User: How does this nanobody sit on its target, a PilZ domain-containing protein from Thalassoglobus?

Target: MSSSSKSTSETSTPVCRRKGERSPLPVEVKILVAERAISGIVRDVTMDTKGGGHAIGISLMHFEPLSVDSEYVCQTVTQVKQLPGEFKVQVRWCRYFEDEAFVSGGIIQ

Starting nanobody: QVQLQESGGGLVQPGGSLRLSCAASGTSFRLFASGWYRQAPGKERELVASIILGDMTAYAESVEGRFTISRDNVKNTLYLQMNSLKPEDTAMYYCRDIRSSSWGQGTQVTVSS

Expert: All structures and binding changes here come from computational prediction, not experiment. Numbering is sequential along each chain rather than following an antibody scheme.

The binder's CDR2 covers a largely hydrophobic patch, with Ile52 against target Ile41, Arg43 and Met61. In CDR3, Arg96 forms a salt bridge with target Glu28, Ile98 rests on Glu28 and Ile41, and Arg99 lies against target Phe63. From CDR1, Arg30 and Phe32 reach target Asp99.

User: What happens with Ile52 to Arg and Ser101 to Asp?

Expert: Predicted affinity is far lower. No reliable pose emerges, so the cause is uncertain. Both mutations introduce charge, one at the hydrophobic patch, the other replacing a hydrogen-bond partner of target Ser39.

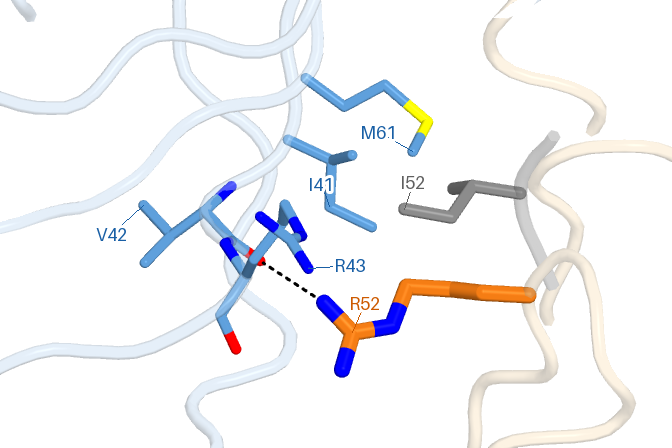
Ile52 to Arg near target Ile41, Arg43 and Met61, with the old side chain gray, the new orange and target residues blue. Throughout, dashed lines are the polar contacts of just the one model drawn; the description keeps to bonds found in a majority of the models.

User: And Ile52 to Met with Arg96 to Lys?

Expert: Predicted affinity is about the same. Methionine keeps isoleucine's partners and adds target Pro26, while lysine preserves the bridge to target Glu28, though binder Arg30 loses its own bridge. The starting design remains the incumbent, the best so far.

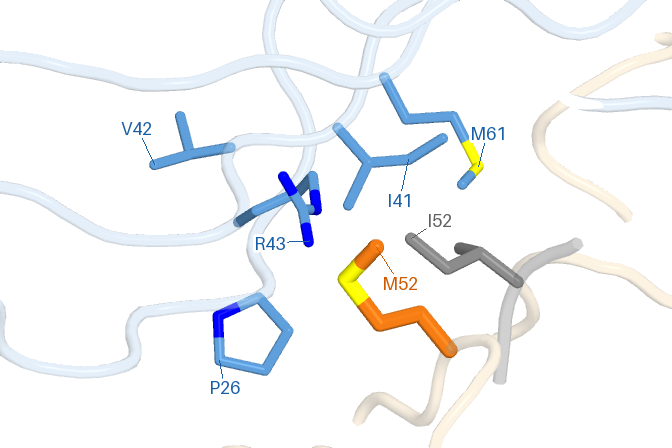
Ile52 to Met near target Pro26, Ile41 and Met61.

User: What about Phe29 to Tyr with Ile98 to Val?

Expert: This pair is expected to enhance affinity and becomes the incumbent. Neither residue at 29 touches the target steadily. The smaller valine keeps target Glu28 and Ile41 and adds Gly40, although the backbone hydrogen bond to Ser39 goes. Binder Arg30 gains a bridge to target Glu98, and binder Phe32 reaches target Met61 and Phe97. This variant alone cannot separate the mutations' contributions.

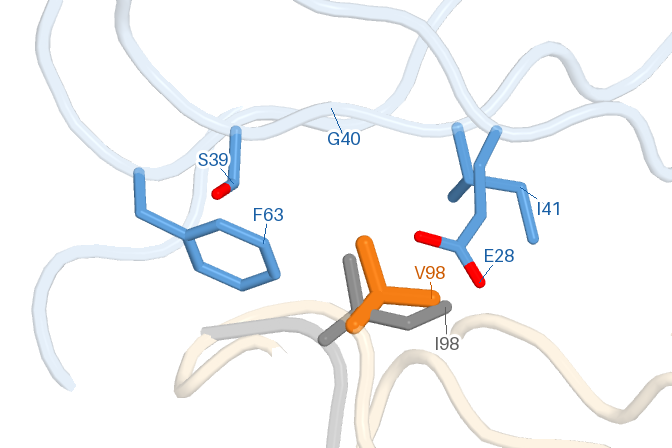
Ile98 to Val near target Glu28, Gly40 and Ile41.

User: How do Val98 to Leu and Arg99 to Glu fare?

Expert: They are expected to reduce affinity sharply. Leucine misses target Gly40, and binder Ser101 lets go of target Ser39. Glutamate still touches target Phe63 but loses arginine's hydrogen bond to the target's Asp99 backbone, and that acidic loop may repel it.

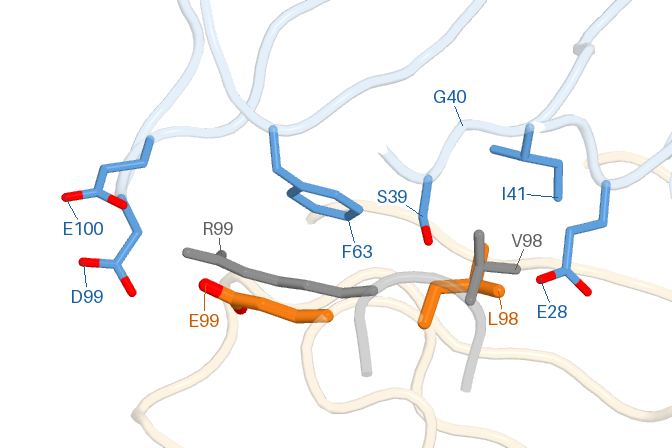
Val98 to Leu and Arg99 to Glu near target Gly40, Phe63 and Asp99.

User: What does Thr57 to Ala do in CDR2?

Expert: Predicted affinity hardly moves. Neither side chain holds a steady target contact, which may explain the tolerance.

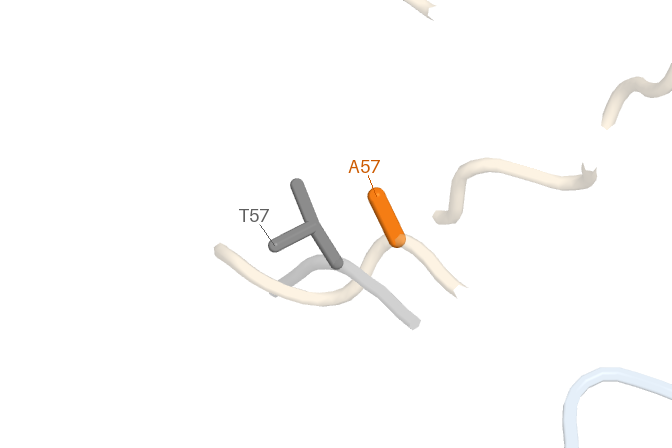
Thr57 to Ala, with no target residue close enough to draw.

User: And Leu53 to Met with Arg96 to Thr?

Expert: Predicted affinity is lower. Methionine keeps target Met61 and Phe97 but loses Arg43. Threonine, short and uncharged, gives up the salt bridge to target Glu28, which is plausibly the greater cost.

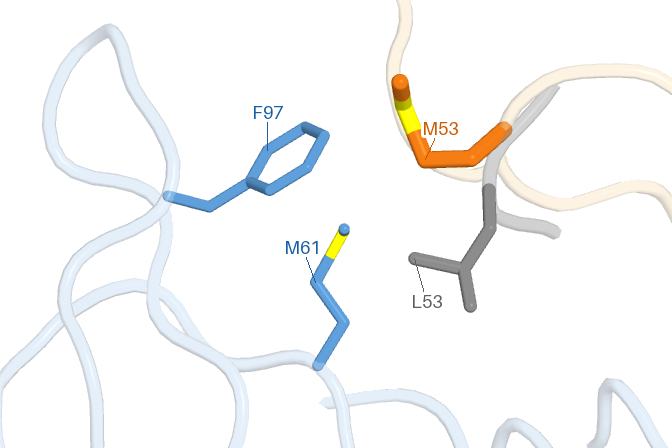
Leu53 to Met near target Met61 and Phe97, with the old binder laid onto the new pose.

User: What about Ile52 to Phe alone?

Expert: It is expected to reduce affinity. The ring touches target Pro26, Ile41 and Arg43 but not Met61, and binder Val98 loses target Ile41. A rigid aromatic seems to fit this patch less well than an aliphatic chain.

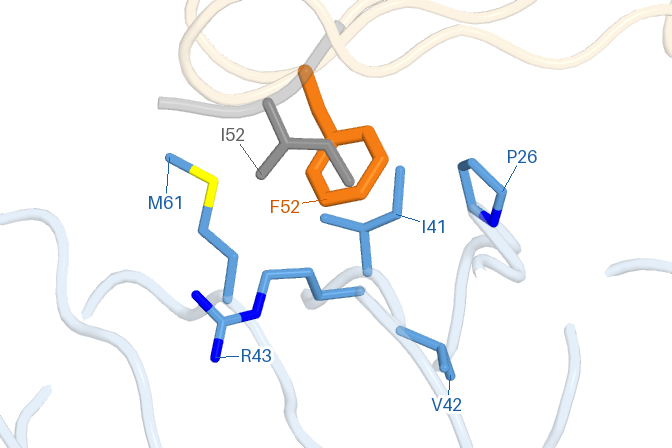
Ile52 to Phe near target Pro26, Ile41 and Arg43.

User: And Phe32 to Leu in CDR1?

Expert: Predicted affinity is higher, making this the incumbent. Phenylalanine lies against target Met61, Phe97, Glu98 and Asp99, whereas leucine only grazes that area. The contacts do not explain the gain, though less bulk might let the surrounding loops settle.

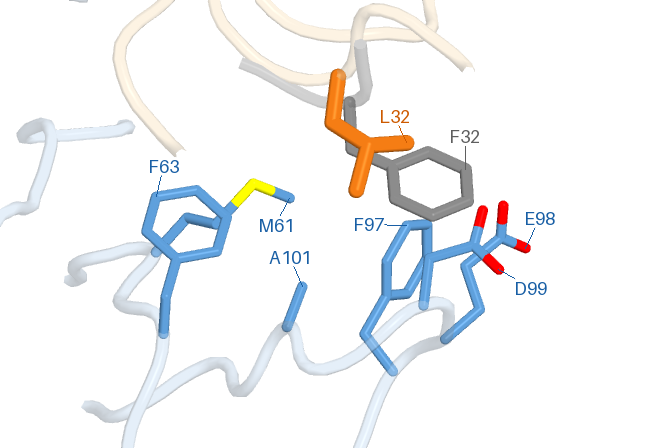
Phe32 to Leu near target Met61, Phe97 and Asp99.

User: How about Ile52 to Leu with Ala58 to Tyr?

Expert: Predicted affinity is essentially unchanged. Tyrosine reaches beyond target Pro26 to Pro24 and Arg43, hydrogen-bonding to the Arg43 backbone. However, leucine loses target Pro26 and Met61, and binder Ser50 loses its hydrogen bond to Pro26. Gains and losses may cancel.

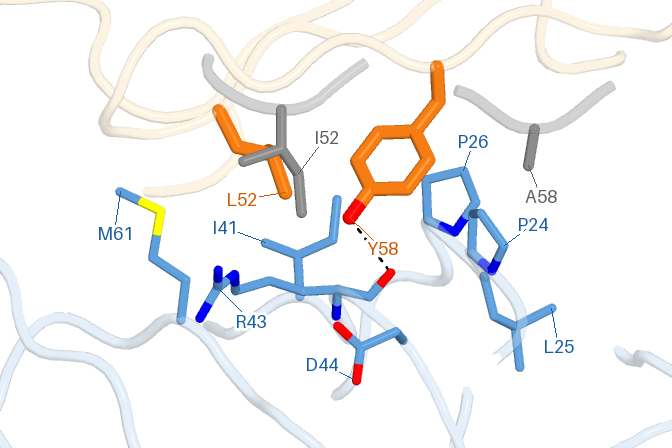
Ile52 to Leu and Ala58 to Tyr near target Pro24, Pro26 and Arg43.

User: And Ile52 to Leu with Met56 to Ile?

Expert: No real change in affinity is predicted. Leucine holds target Ile41, Arg43 and Met61, while position 56 trades target Pro24 and Arg43 for Pro26, so the patch stays covered.

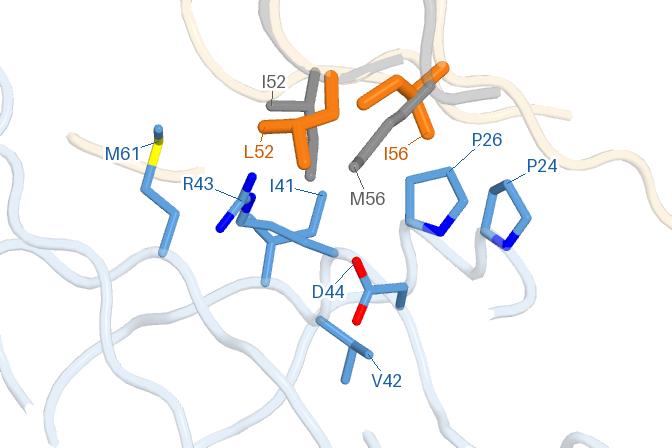
Ile52 to Leu and Met56 to Ile near target Pro26, Ile41 and Arg43.

User: What if Ile52 to Leu comes with Thr57 to Ala?

Expert: Predicted affinity stays level. Leucine retains isoleucine's partners except target Pro26, and position 57 merely brushes the target before and after.

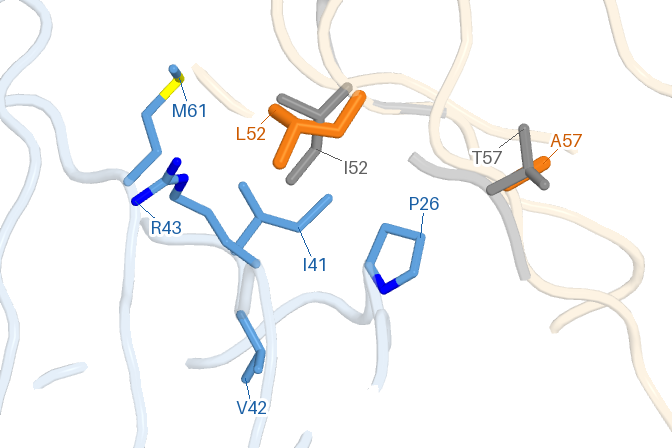
Ile52 to Leu and Thr57 to Ala near target Pro26, Ile41 and Met61.

User: And Ile52 to Leu with Ser101 to Gly?

Expert: This variant is expected to leave affinity much as it is. Leucine behaves as before, and glycine gives up the hydrogen bond to target Ser39, suggesting that bond is dispensable.

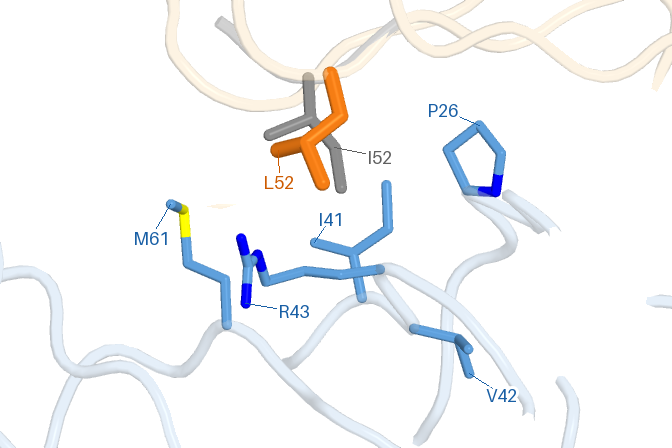
Ile52 to Leu near target Ile41, Arg43 and Met61.

User: What does Val98 to Tyr do?

Expert: Predicted affinity is much lower. In the incumbent, valine nestles against target Glu28, Gly40 and Phe63. Tyrosine keeps Glu28 and touches Ile41 but loses the other two. Glycine has no side chain, so the binder can approach closely there, and a large ring probably prevents that.

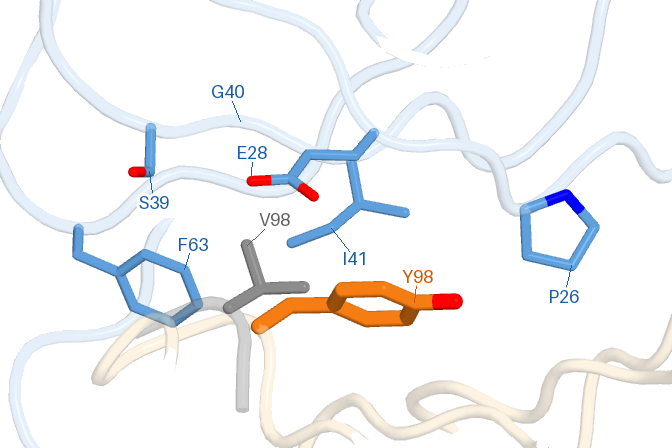
Val98 to Tyr near target Glu28, Gly40 and Phe63.

User: And Val98 to Ile with Arg99 to Leu?

Expert: Together they are expected to reduce affinity greatly. Isoleucine exchanges target Gly40 and Phe63 for Ile41. Leucine stays on Phe63, but its nonpolar side chain cannot hydrogen-bond to the target's Asp99 backbone.

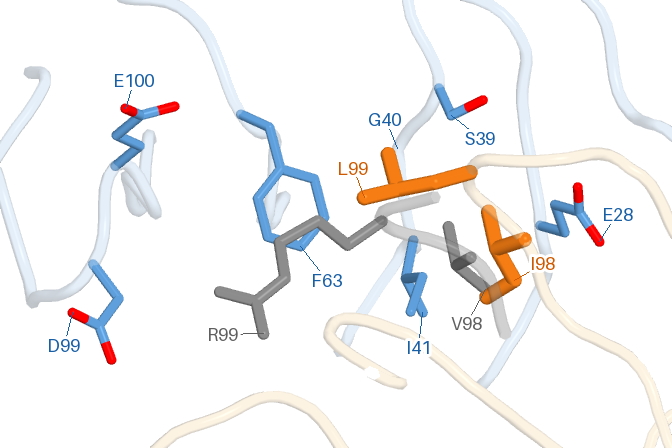
Val98 to Ile and Arg99 to Leu near target Ile41, Phe63 and Asp99.

User: What about Arg30 to Tyr with Ile52 to Asp?

Expert: Predicted affinity is far lower. Tyrosine forfeits the salt bridges to target Glu98 and Asp99. Aspartate, short and charged, abandons the hydrophobic patch and only skims target Arg43. Either loss could matter.

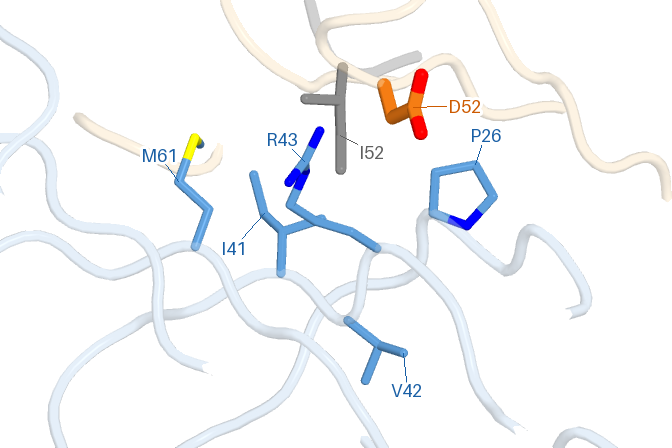
Ile52 to Asp near target Ile41, Arg43 and Met61.

User: How does Arg99 to Lys compare?

Expert: Predicted affinity is similar. Lysine keeps target Phe63 and the bond to the Asp99 backbone, adding a salt bridge to target Glu100 without evident benefit.

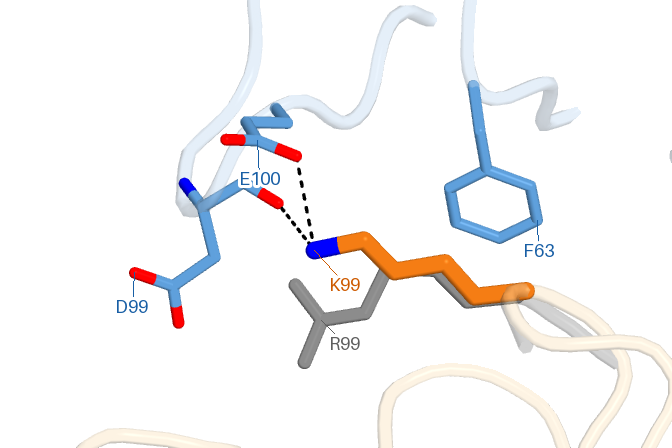
Arg99 to Lys near target Phe63, Asp99 and Glu100.

User: And Val98 to Ile by itself?

Expert: This reversion is expected to reduce affinity. Isoleucine keeps target Glu28 and Gly40 but swaps Phe63 for Ile41, so even one extra carbon appears unwelcome. That suggests valine contributed to the earlier gain alongside Tyr29, and that Leu99 deepened the loss when paired with Ile98.

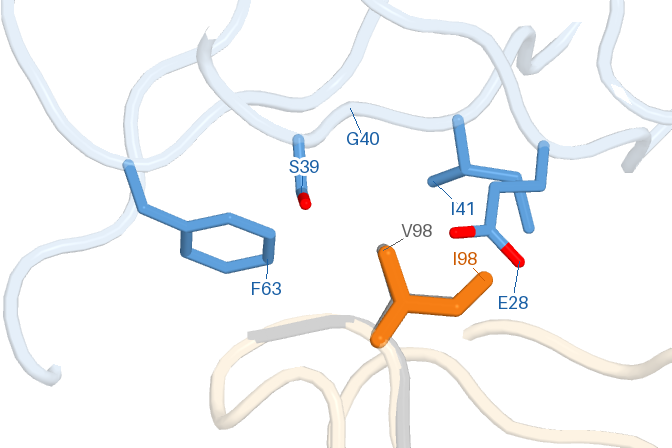
Val98 to Ile near target Gly40, Ile41 and Phe63.

User: What about Arg99 to Gln?

Expert: Predicted affinity holds steady. Neutral glutamine preserves both the contact with target Phe63 and the bond to the Asp99 backbone. Donating that hydrogen bond seems to matter more than carrying positive charge.

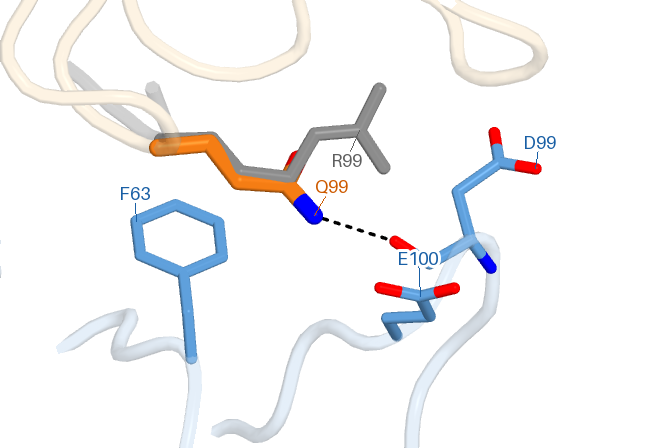
Arg99 to Gln near target Phe63 and Asp99.

User: And Arg30 to Ala with Ile52 to Tyr?

Expert: Predicted affinity is lower. The pose shifts, and alanine leaves only a backbone hydrogen bond to target Asp99 in place of arginine's salt bridges. Tyrosine keeps target Pro26 and Arg43 but loses Ile41 and Met61, consistent with a poor aromatic fit, though both mutations may contribute.

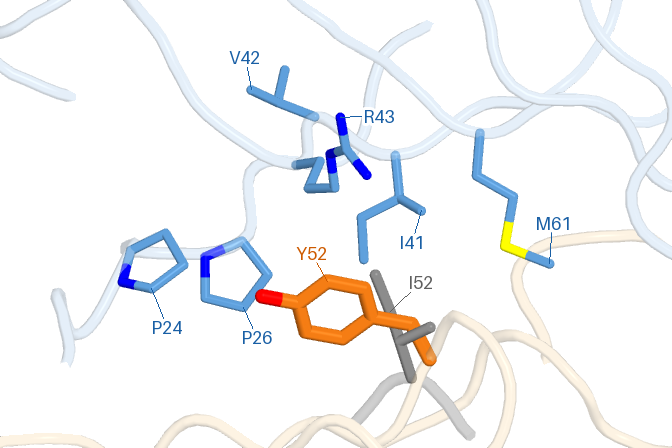
Ile52 to Tyr near target Pro26, Ile41, Arg43 and Met61.

User: Which design comes out best overall?

Expert: The incumbent carrying Phe29 to Tyr, Phe32 to Leu and Ile98 to Val. Its predicted affinity is far higher than the starting design's, with moderate confidence in the modelled interface.

Final nanobody: QVQLQESGGGLVQPGGSLRLSCAASGTSYRLLASGWYRQAPGKERELVASIILGDMTAYAESVEGRFTISRDNVKNTLYLQMNSLKPEDTAMYYCRDVRSSSWGQGTQVTVSS

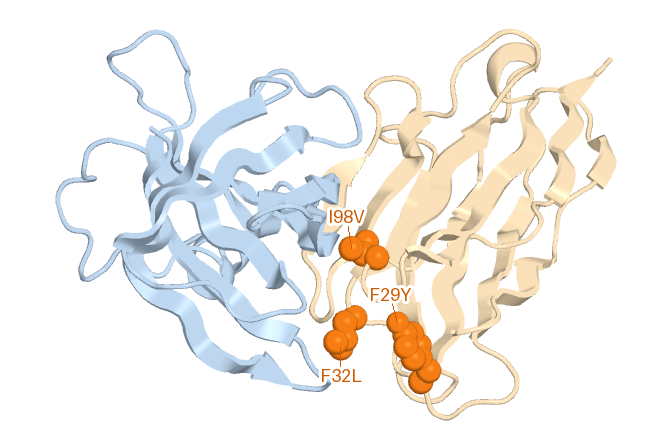
The final complex, with the target pale blue, the binder pale orange and side chains that differ from the start as orange spheres.

User: What does this target want from a binder?

Expert: The predictions favor a compact valine at binder position 98, against target Glu28, Gly40 and Phe63, and an aliphatic residue at 52 over target Ile41, Arg43 and Met61. Leucine is preferred to phenylalanine at 32. Position 99 suits a long hydrogen-bond donor, such as arginine, lysine or glutamine, reaching the target's Asp99 backbone.

They also appear to favor positive charge at binder 96, facing target Glu28, and at binder 30, facing target Glu98 and Asp99, although these positions change only in paired mutations. Binder 57 tolerates alanine, and 101 glycine.

The predictions argue against extra bulk at 98 and aromatic rings at 52. Less certainly, since the evidence comes from pairs, they discourage charge at 52 and acidic or purely hydrophobic side chains at 99.